Nanobody mutations against the Soboliphyme baturini bromodomain-containing protein

The target is a bromo domain-containing protein from Soboliphyme baturini, and the binder is a nanobody, numbered here sequentially along the chain shown.

Target sequence: MVVRPRTEFLLNVVDSLAKKDDLNVFAQPVLEQEVPGYHRIIKKPIDLAAMREKILNFECRSLVSLEQDFMLMISNCLKFNRKNPYYYKYGLRMKEEVGLFC

Starting nanobody sequence: QVQLQESGGGLVQAGGSLRLSCAASGSISSFNVMGWYRQAPGKQRELVAAIISPRSIIYANSVKGRFTISRDNAANTVYLQMNSLKPEDTAVYYCNVARLLRAANIEEYWGQGTQVTVSS

A model of the two together, with the target as the first chain:
């Protein structure tokens, strides 16, 4: 498959985001059997693998769209883990280090 | 499958120093969080300090500048250096190690605690 320049650019951005995720907390989707009740609270789950898929499928075609998915990913983490100091601090650090696209 | 043993607690005068150690019975290299909590009589347990590997350290506001958390992976040990101790630091201090797995999944272990008493 020939990778177009815009697709390659967006995939490189996701790779840069993945490097900030030192512990691979966001690398793959949350599975309900591993975290019972997750999808009751988080209605729009998103992770880095899904972001790559959306780029490859041309469902994500802009940096703005990618930034929106990233902010959703962090917001989900902060929402679900508001009482867990470790995950909450991890999510905040991730948000700060990416620099706010907003 | 890891057991944690705190040591280094005791009685100390205000302004003094103590160094707490937390030794693990097994390898802690796979755990990405190491922390210290404390619980004073009649209060809820609170986070004092934590290392979230590889790059994040958390301190409670009440201990910033006075306490330092560190780790020695070769010794499977986590430390809390406590300087400029105050009577309000009196509590049982608990060691905690954890593995953050996926967004919301956590595996953690606790020590039995060590008493720190700071006299005025």
């Amino acid at each position: 498959m020939v990778v177009r320049p815009r697709t390659e650019f967006l995939l490189n951005v996701v790779d840069s985001l993945a490097k900030k995720d030192d512990l691979n907390v966001f690398a793959q989707p949350v599975l309900e059997q591993e975290v019972p009740g997750y999808h009751r609270i988080i209605k729009k789950p998103i992770d880095l693998a899904a972001m790559r898929e959306k780029i490859l499928n041309f469902e994500c075609r802009s940096l703005v769209s990618l930034e929106q998915d990233f902010m959703l990913m962090i917001s989900n983490c902060l929402k679900f883990n508001r009482k867990n100091p470790y995950y909450y601090k991890y999510g905040l650090r991730m948000k700060e280090e990416v620099g706010l696209f907003c | 499958q890891v057991q944690l043993q705190e040591s280094g607690g005791g009685l100390v005068q205000a302004g003094g120093s103590l160094r707490l150690s937390c030794a693990a019975s097994g390898s802690i290299s796979s755990f990405n969080v190491m922390g210290w909590y404390r619980q004073a009589p009649g209060k809820q347990r609170e986070l004092v300090a934590a290392i979230i590997s590889p790059r994040s350290i958390i301190y409670a506001n009440s201990v910033k500048g006075r306490f330092t958390i560190s780790r020695d992976n070769a010794a499977n040990t986590v430390y809390l250096q406590m300087n400029s101790l105050k009577p309000e630091d009196t509590a049982v201090y608990y060691c905690n190690v954890a593995r953050l797995l996926r967004a919301a999944n956590i595996e953690e272990y606790w020590g039995q605690g060590t008493q720190v008493t700071v006299s005025s």

All structures and outcomes described here are computed from a structural model rather than measured, so they are plausible but unverified.

1. The first candidate changes the starting design, which serves as the reference, by one mutation, I106Q in CDR3. On the matter of I106Q, predicted binding suffers badly. In the reference, I106 lies against the target's Y86, a helix residue that many binder side chains share. With glutamine there, the model no longer settles on a reliable placement, so no new contacts can be read. A likely reason is that a greasy side chain against an aromatic ring has been exchanged for a polar one. The reference stays as it was.

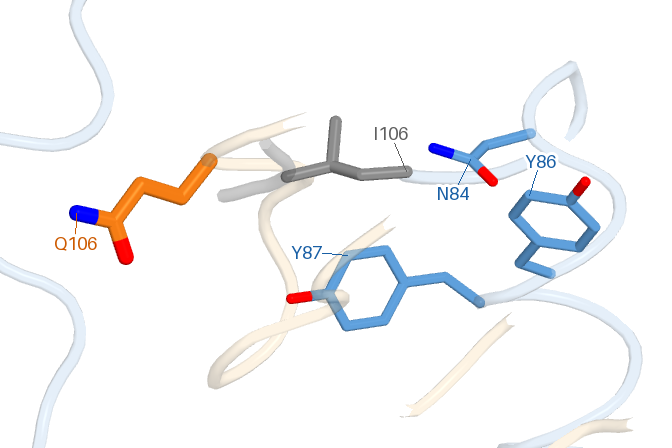
Close-up of I106Q laid onto the earlier design's pose, with the old side chain in gray, the new one in orange and target residues N84, Y86 and Y87 in blue. In every panel, a dashed line is a polar contact in that particular model; only those that persist from model to model count as bonds in the text.

2. The next candidate carries four CDR3 mutations, A104G/N105T/I106Y/E107D. Variant A104G/N105T/I106Y/E107D on the binder; predicted affinity is greatly decreased relative to the running best. In the reference, A104 nestles among V35, Y38 and F80 of the target, N105 touches V35 while its backbone hydrogen-bonds to Y87, and I106 covers Y86. E107 has no lasting contact. The variant yields no trustworthy pose. Losing the methyl group of A104 may weaken a nonpolar contact, but the four changes came together and none can be blamed alone. The reference is kept.

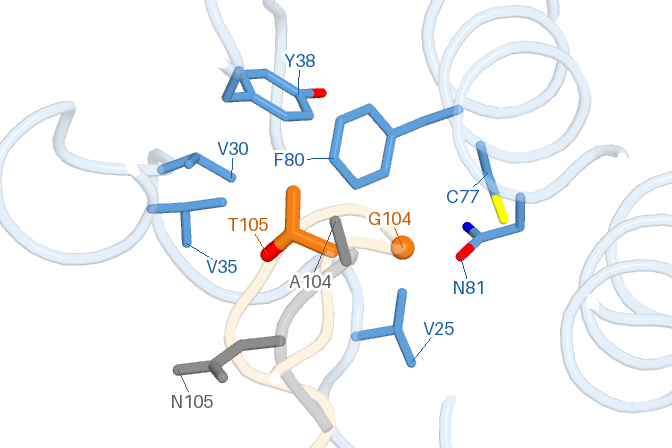
Close-up of A104G and N105T, with target residues V25, V30, V35, Y38, C77, F80 and N81.

3. Here the mutation is A98D, again in CDR3. The A98D variant's grip on the target is predicted to be much looser than before. A98 is a small residue resting on the target's Y86. Aspartate is larger and negatively charged, and with it the model cannot place the binder with any confidence. The probable problem is a charge put where a small nonpolar group had faced an aromatic ring. The reference does not change.

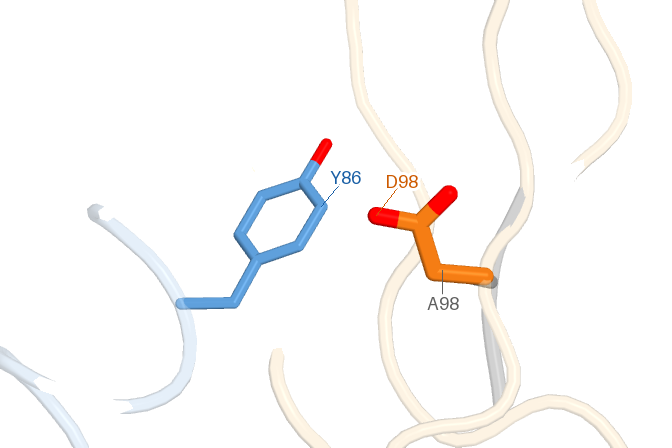
Close-up of A98D laid onto the earlier design's pose, with target residue Y86.

4. This candidate has the mutation N105K in CDR3. On the matter of N105K, predicted binding improves. N105 sits against V35 in a target loop, and its backbone hydrogen-bonds to Y87. Lysine keeps that backbone bond, but its side chain now lies along E34, a helix residue. Nearby, R102 loses its contact with Q28. Opposite charges on lysine and glutamate plausibly favor the new arrangement. N105K is carried forward into the reference.

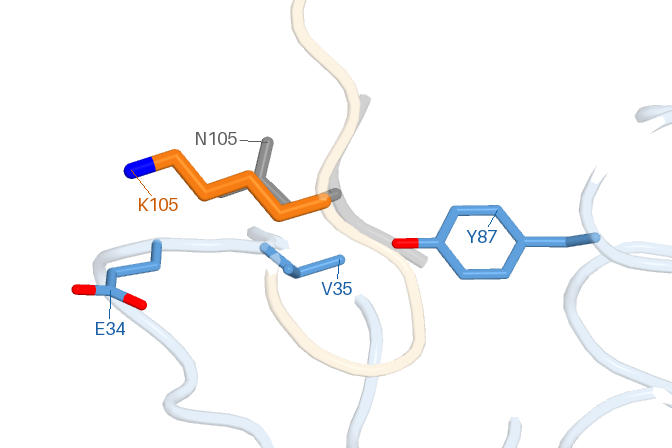
Close-up of N105K, with target residues E34, V35 and Y87.

5. Next comes N96H, at the start of the CDR3 contacts. Variant N96H on the binder; predicted affinity is roughly matched to the running best. N96 hydrogen-bonds to the target's Y86 and also rests against it, and histidine does both as well. Elsewhere, R102 gains a hydrogen bond to the backbone of P29, while framework residue Y37 loses its own to Y86. Histidine, like asparagine, is polar and can hydrogen-bond, which probably explains why little changes. The reference keeps N96.

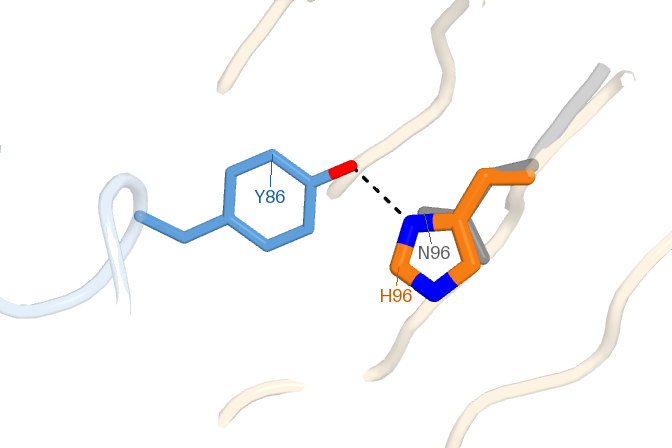
Close-up of N96H, with target residue Y86.

6. The mutation in this candidate is S56T in CDR2. The S56T variant's grip on the target is predicted to be about as tight as before. S56 makes only slight contact with R93, a helix residue of the target, whereas T56 hydrogen-bonds to it. The additional bond brings no clear predicted gain, perhaps because it lies at a position that contributes little. The reference retains S56.

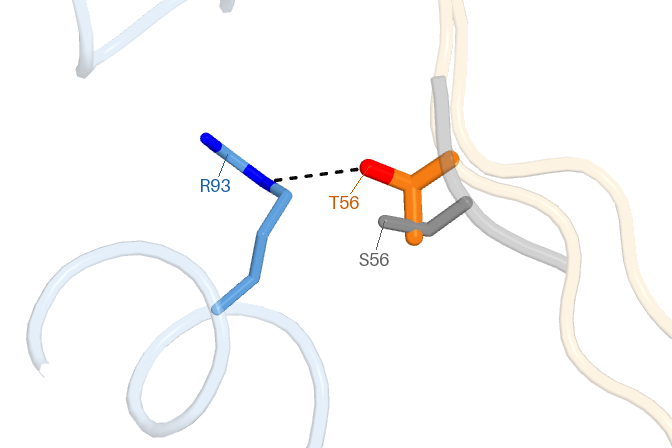
Close-up of S56T, with target residue R93.

7. This candidate combines two CDR2 mutations with two in CDR3, S53G/I58L/I106Q/E108D. On the matter of S53G/I58L/I106Q/E108D, predicted binding improves. Position 53 only grazes L23 before and after. I58 lies on K89, and L58 reaches P85 as well. Q106 still covers Y86 and adds a hydrogen bond to N84, while D108 loses a faint contact with Y86. I52 gains Y90, and L100 gives up L23. The new hydrogen bond and wider nonpolar contact may help, but no single mutation can be credited. I106Q failed by itself in the starting design; here it sits beside K105 and three other changes, and the contacts do not show which of them matters. All four mutations enter the reference.

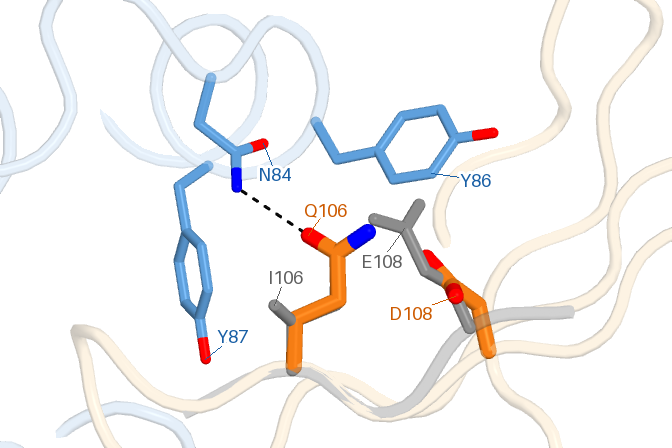
Close-up of I106Q and E108D, with target residues N84, Y86 and Y87.

8. Position 53 in CDR2 is altered again, by G53M. Variant G53M on the binder; predicted affinity is decreased relative to the running best. Both glycine and methionine touch L23 only lightly, so the long new side chain wins nothing there. Meanwhile, neighboring R55 loses the hydrogen bond from its side chain to the backbone of K20. Methionine's bulk may disturb the loop that positions R55. G53 remains in the reference.

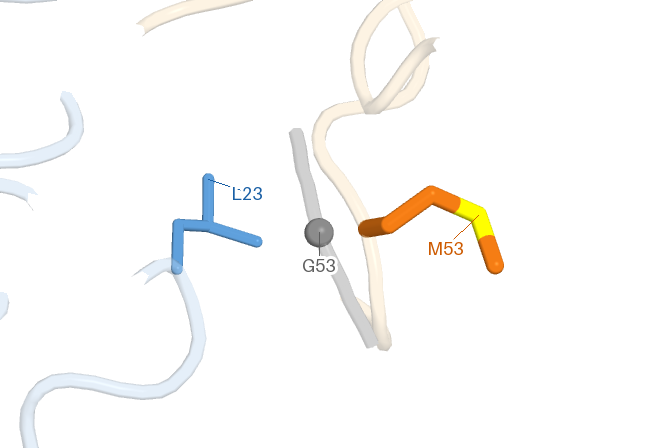
Close-up of G53M, with target residue L23.

9. Four positions change in this candidate, G35A/I52F/R55T/L100N, spread over all three CDRs. The G35A/I52F/R55T/L100N variant's grip on the target is predicted to be far looser than before. In the reference, G35 just touches Y86, and I52 lies across Y86, K89 and Y90. R55 forms salt bridges with D22 and E97 and hydrogen-bonds to the backbone of K20, although R93 places a like charge nearby. L100 covers Y86 and Y87. The variant has no dependable pose. R55T removes a positive charge that faces two acids, a plausible contributor, but the mutations cannot be separated. The reference is unchanged.

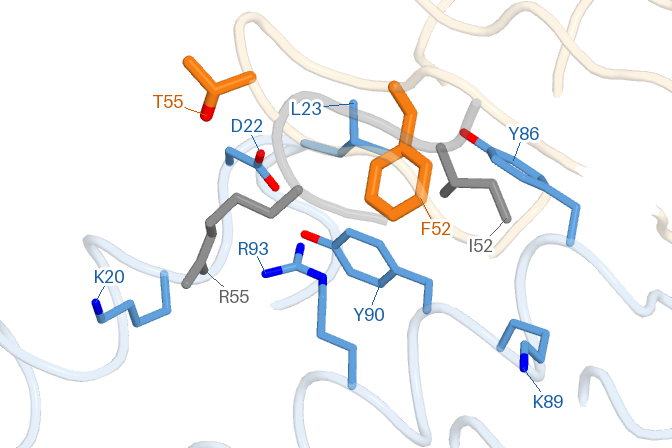
Close-up of I52F and R55T, with target residues K20, D22, L23, Y86, K89, Y90 and R93.

10. The mutation here is M34A in CDR1. On the matter of M34A, predicted binding improves. Neither methionine nor alanine has a lasting contact with the target at this position. The one listed change is at K105, which now lies against E34 again. Any benefit of the smaller side chain is therefore probably indirect, and the contacts do not explain it further. M34A joins the reference.

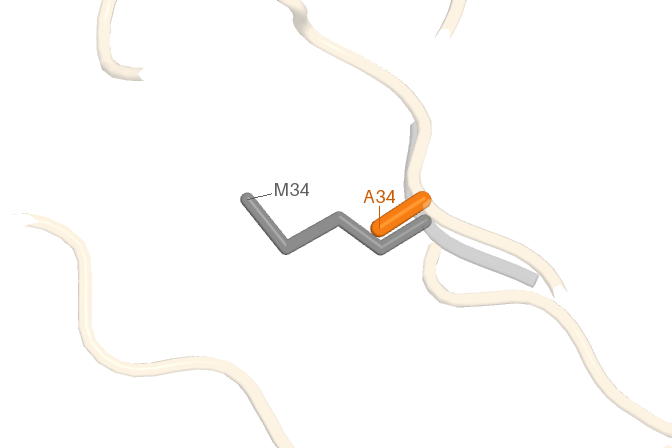
Close-up of M34A, with no target residue close enough to be drawn.

11. This candidate carries G35D, next door in CDR1. Variant G35D on the binder; predicted affinity is greatly decreased relative to the running best. G35 has no side chain and only brushes Y86. Aspartate brings both bulk and a negative charge, and the modelled complex loses any well-defined arrangement. Either property could be the cause at a spot this close to the aromatic ring. G35 stays in the reference.

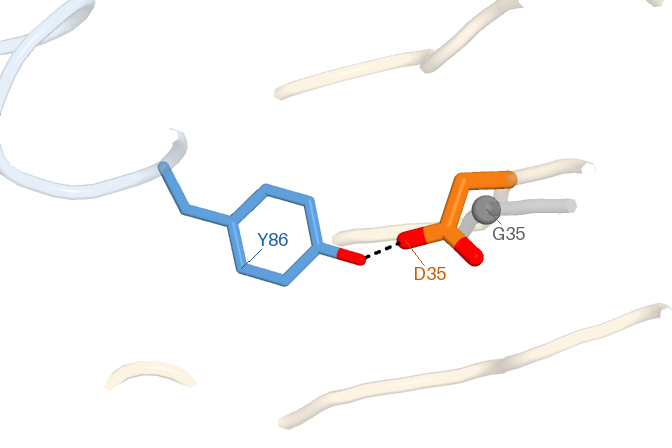
Close-up of G35D, with target residue Y86.

12. Now A103V is introduced in CDR3. The A103V variant's grip on the target is predicted to be looser than before. In the reference, the backbone of A103 hydrogen-bonds to the backbone of V25 and also to N81, and its side chain meets F26. Valine touches more of the target, namely V25, F26, V30, Y38 and C77, but both hydrogen bonds disappear. R102 also leaves L31, and A104 leaves V35 and Y38. The larger side chain probably pushes the loop out of its former fit. A103 is retained.

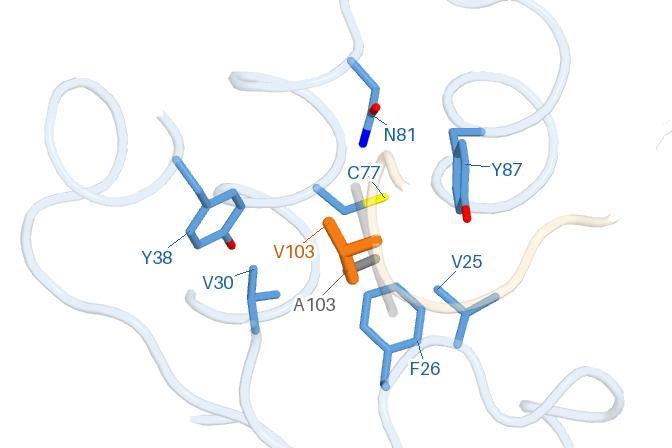
Close-up of A103V, with target residues V25, F26, V30, Y38, C77, N81 and Y87.

13. The neighboring CDR3 residue changes in R102N. On the matter of R102N, predicted binding improves. R102 has a rich set of contacts: a salt bridge with E34, a hydrogen bond to the backbone of P29, and packing on V30 and L31. N102 keeps only the backbone hydrogen bond to Y87. K105 loses its contacts with E34, including a salt bridge, and L101 loses its backbone bond to Y87. In return, L58 meets P85, L100 meets V25 and A104 meets V30. These nonpolar gains may help, but the contacts do not clearly account for an improvement after such losses. R102N is carried forward.

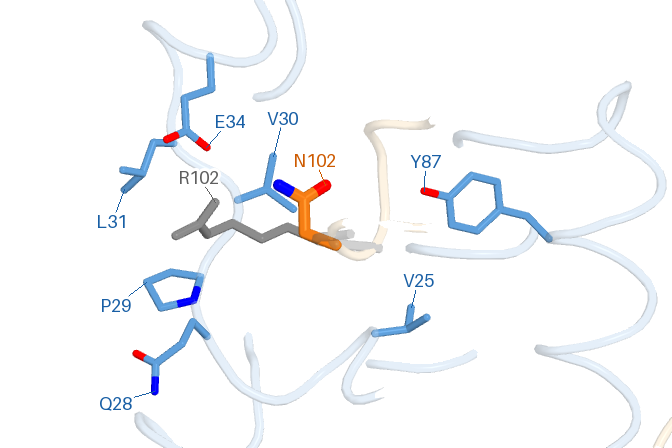
Close-up of R102N, with target residues V25, Q28, P29, V30, L31, E34 and Y87.

14. Position 96 is revisited with N96F. Variant N96F on the binder; predicted affinity is greatly decreased relative to the running best. N96 hydrogen-bonds to Y86; phenylalanine can only lie against that ring. K105 picks up V35, but L58 leaves K89 and A98 leaves Y86. Since histidine kept the hydrogen bond and was tolerated, losing that bond is a likely part of the trouble. The reference keeps N96.

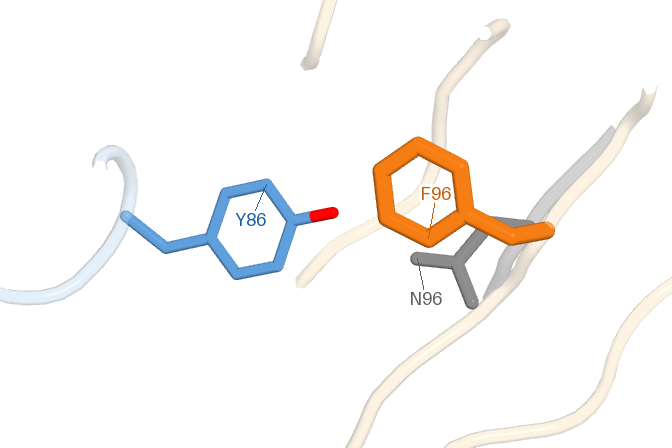
Close-up of N96F, with target residue Y86.

15. Back in CDR2, the mutation is I57A. The I57A variant's grip on the target is predicted to be neither clearly tighter nor clearly looser than before. Isoleucine makes only marginal contact with K89, and so does alanine. Trimming a side chain that hardly meets the target would be expected to cost little. The reference is unchanged.

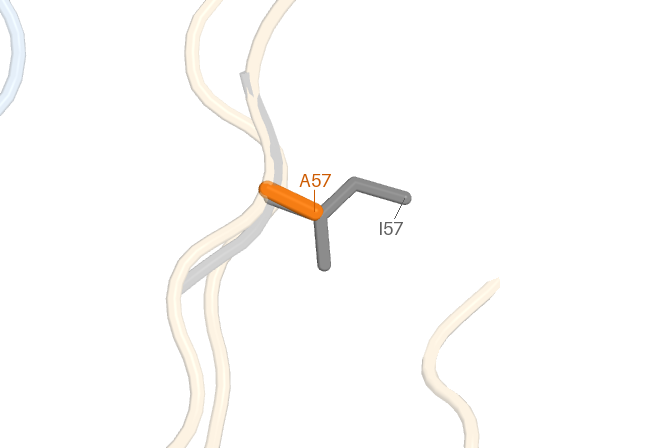
Close-up of I57A, with no target residue close enough to be drawn.

16. The mutation L100W places a large aromatic residue in CDR3. On the matter of L100W, predicted binding suffers. L100 covers V25, Y86 and Y87. Tryptophan holds all three and adds L23 and Y90, while N102 gains contact with V30 and a hydrogen bond to E34. The list of contacts grows, yet the prediction worsens, so the contacts alone do not explain it. Tryptophan's size may impose a strain that they do not show. L100 stays.

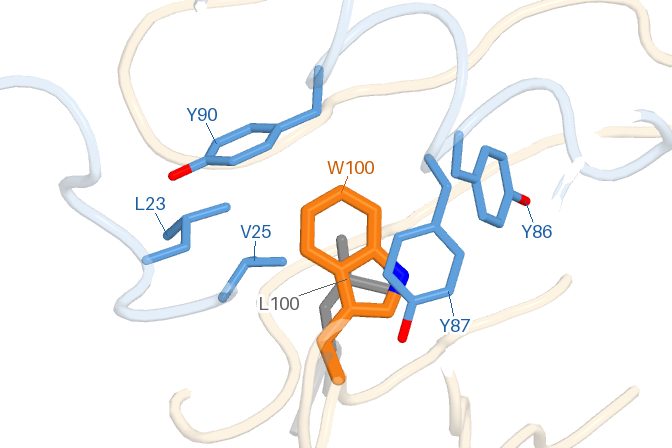
Close-up of L100W, with target residues L23, V25, Y86, Y87 and Y90.

17. This candidate returns to position 57 with I57V. Variant I57V on the binder; predicted affinity is about matched to the running best. Valine, like isoleucine, makes only a passing contact with K89. The two side chains are similar in shape and character, and the site appears to matter little. The reference keeps I57.

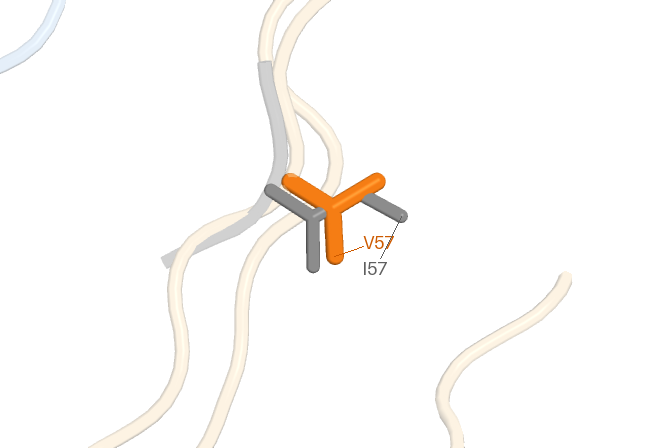
Close-up of I57V, with no target residue close enough to be drawn.

The overall best is therefore the reference set by R102N. It differs from the starting design by M34A/S53G/I58L/R102N/N105K/I106Q/E108D and is predicted to bind far better, with a confidently modelled interface.

Final nanobody sequence: QVQLQESGGGLVQAGGSLRLSCAASGSISSFNVAGWYRQAPGKQRELVAAIIGPRSILYANSVKGRFTISRDNAANTVYLQMNSLKPEDTAVYYCNVARLLNAAKQEDYWGQGTQVTVSS

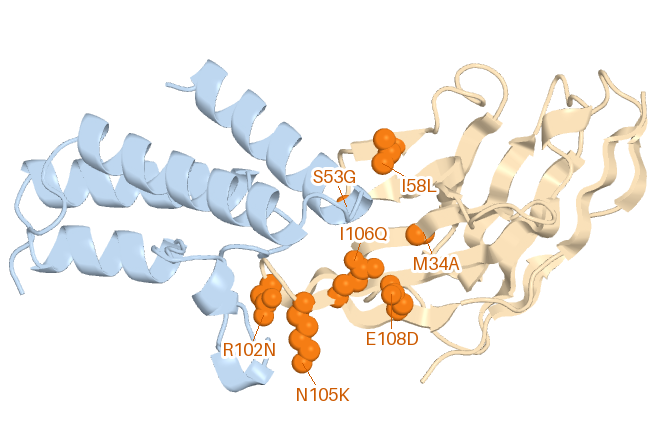
The whole final complex, with the target in pale blue, the binder in pale orange and the side chains that differ from the start as orange spheres.

What the predictions favor is a binder built around the target's Y86. V33, Y37, A50, I52, N96, A98, L100 and Q106 all meet this residue. Position 96 wants a polar side chain that hydrogen-bonds to it: asparagine and histidine serve about equally, and phenylalanine does not. Positions 35 and 98 should stay small and uncharged, since aspartate is strongly disfavored at both. At position 100, leucine suits the patch formed by V25, Y86 and Y87 better than tryptophan.

The tip of CDR3 needs a close fit. Alanine at 103 preserves backbone hydrogen bonds to V25 and N81 that valine loses. Alanine at 104 fills a nonpolar pocket of V30, V35, Y38 and F80, though it was changed only alongside other residues. Lysine is preferred to asparagine at 105, and asparagine to arginine at 102, even at the cost of a salt bridge. Glutamine at 106 depends on its surroundings: it is harmful alone in the starting design, but part of a favorable combination later.

In CDR2, R55 faces the acidic D22 and E97, and its positive charge looks worth keeping, although it was replaced only within a group. Glycine is better than methionine at 53, while leucine at 58 is supported only as part of a combination. Positions 56 and 57 tolerate the changes tried and offer little to gain. Alanine at 34 helps without touching the target.

Above all, the predictions warn against placing negative charge beside Y86, enlarging the tightly fitted CDR3 residues, and judging a mutation by the number of contacts it adds.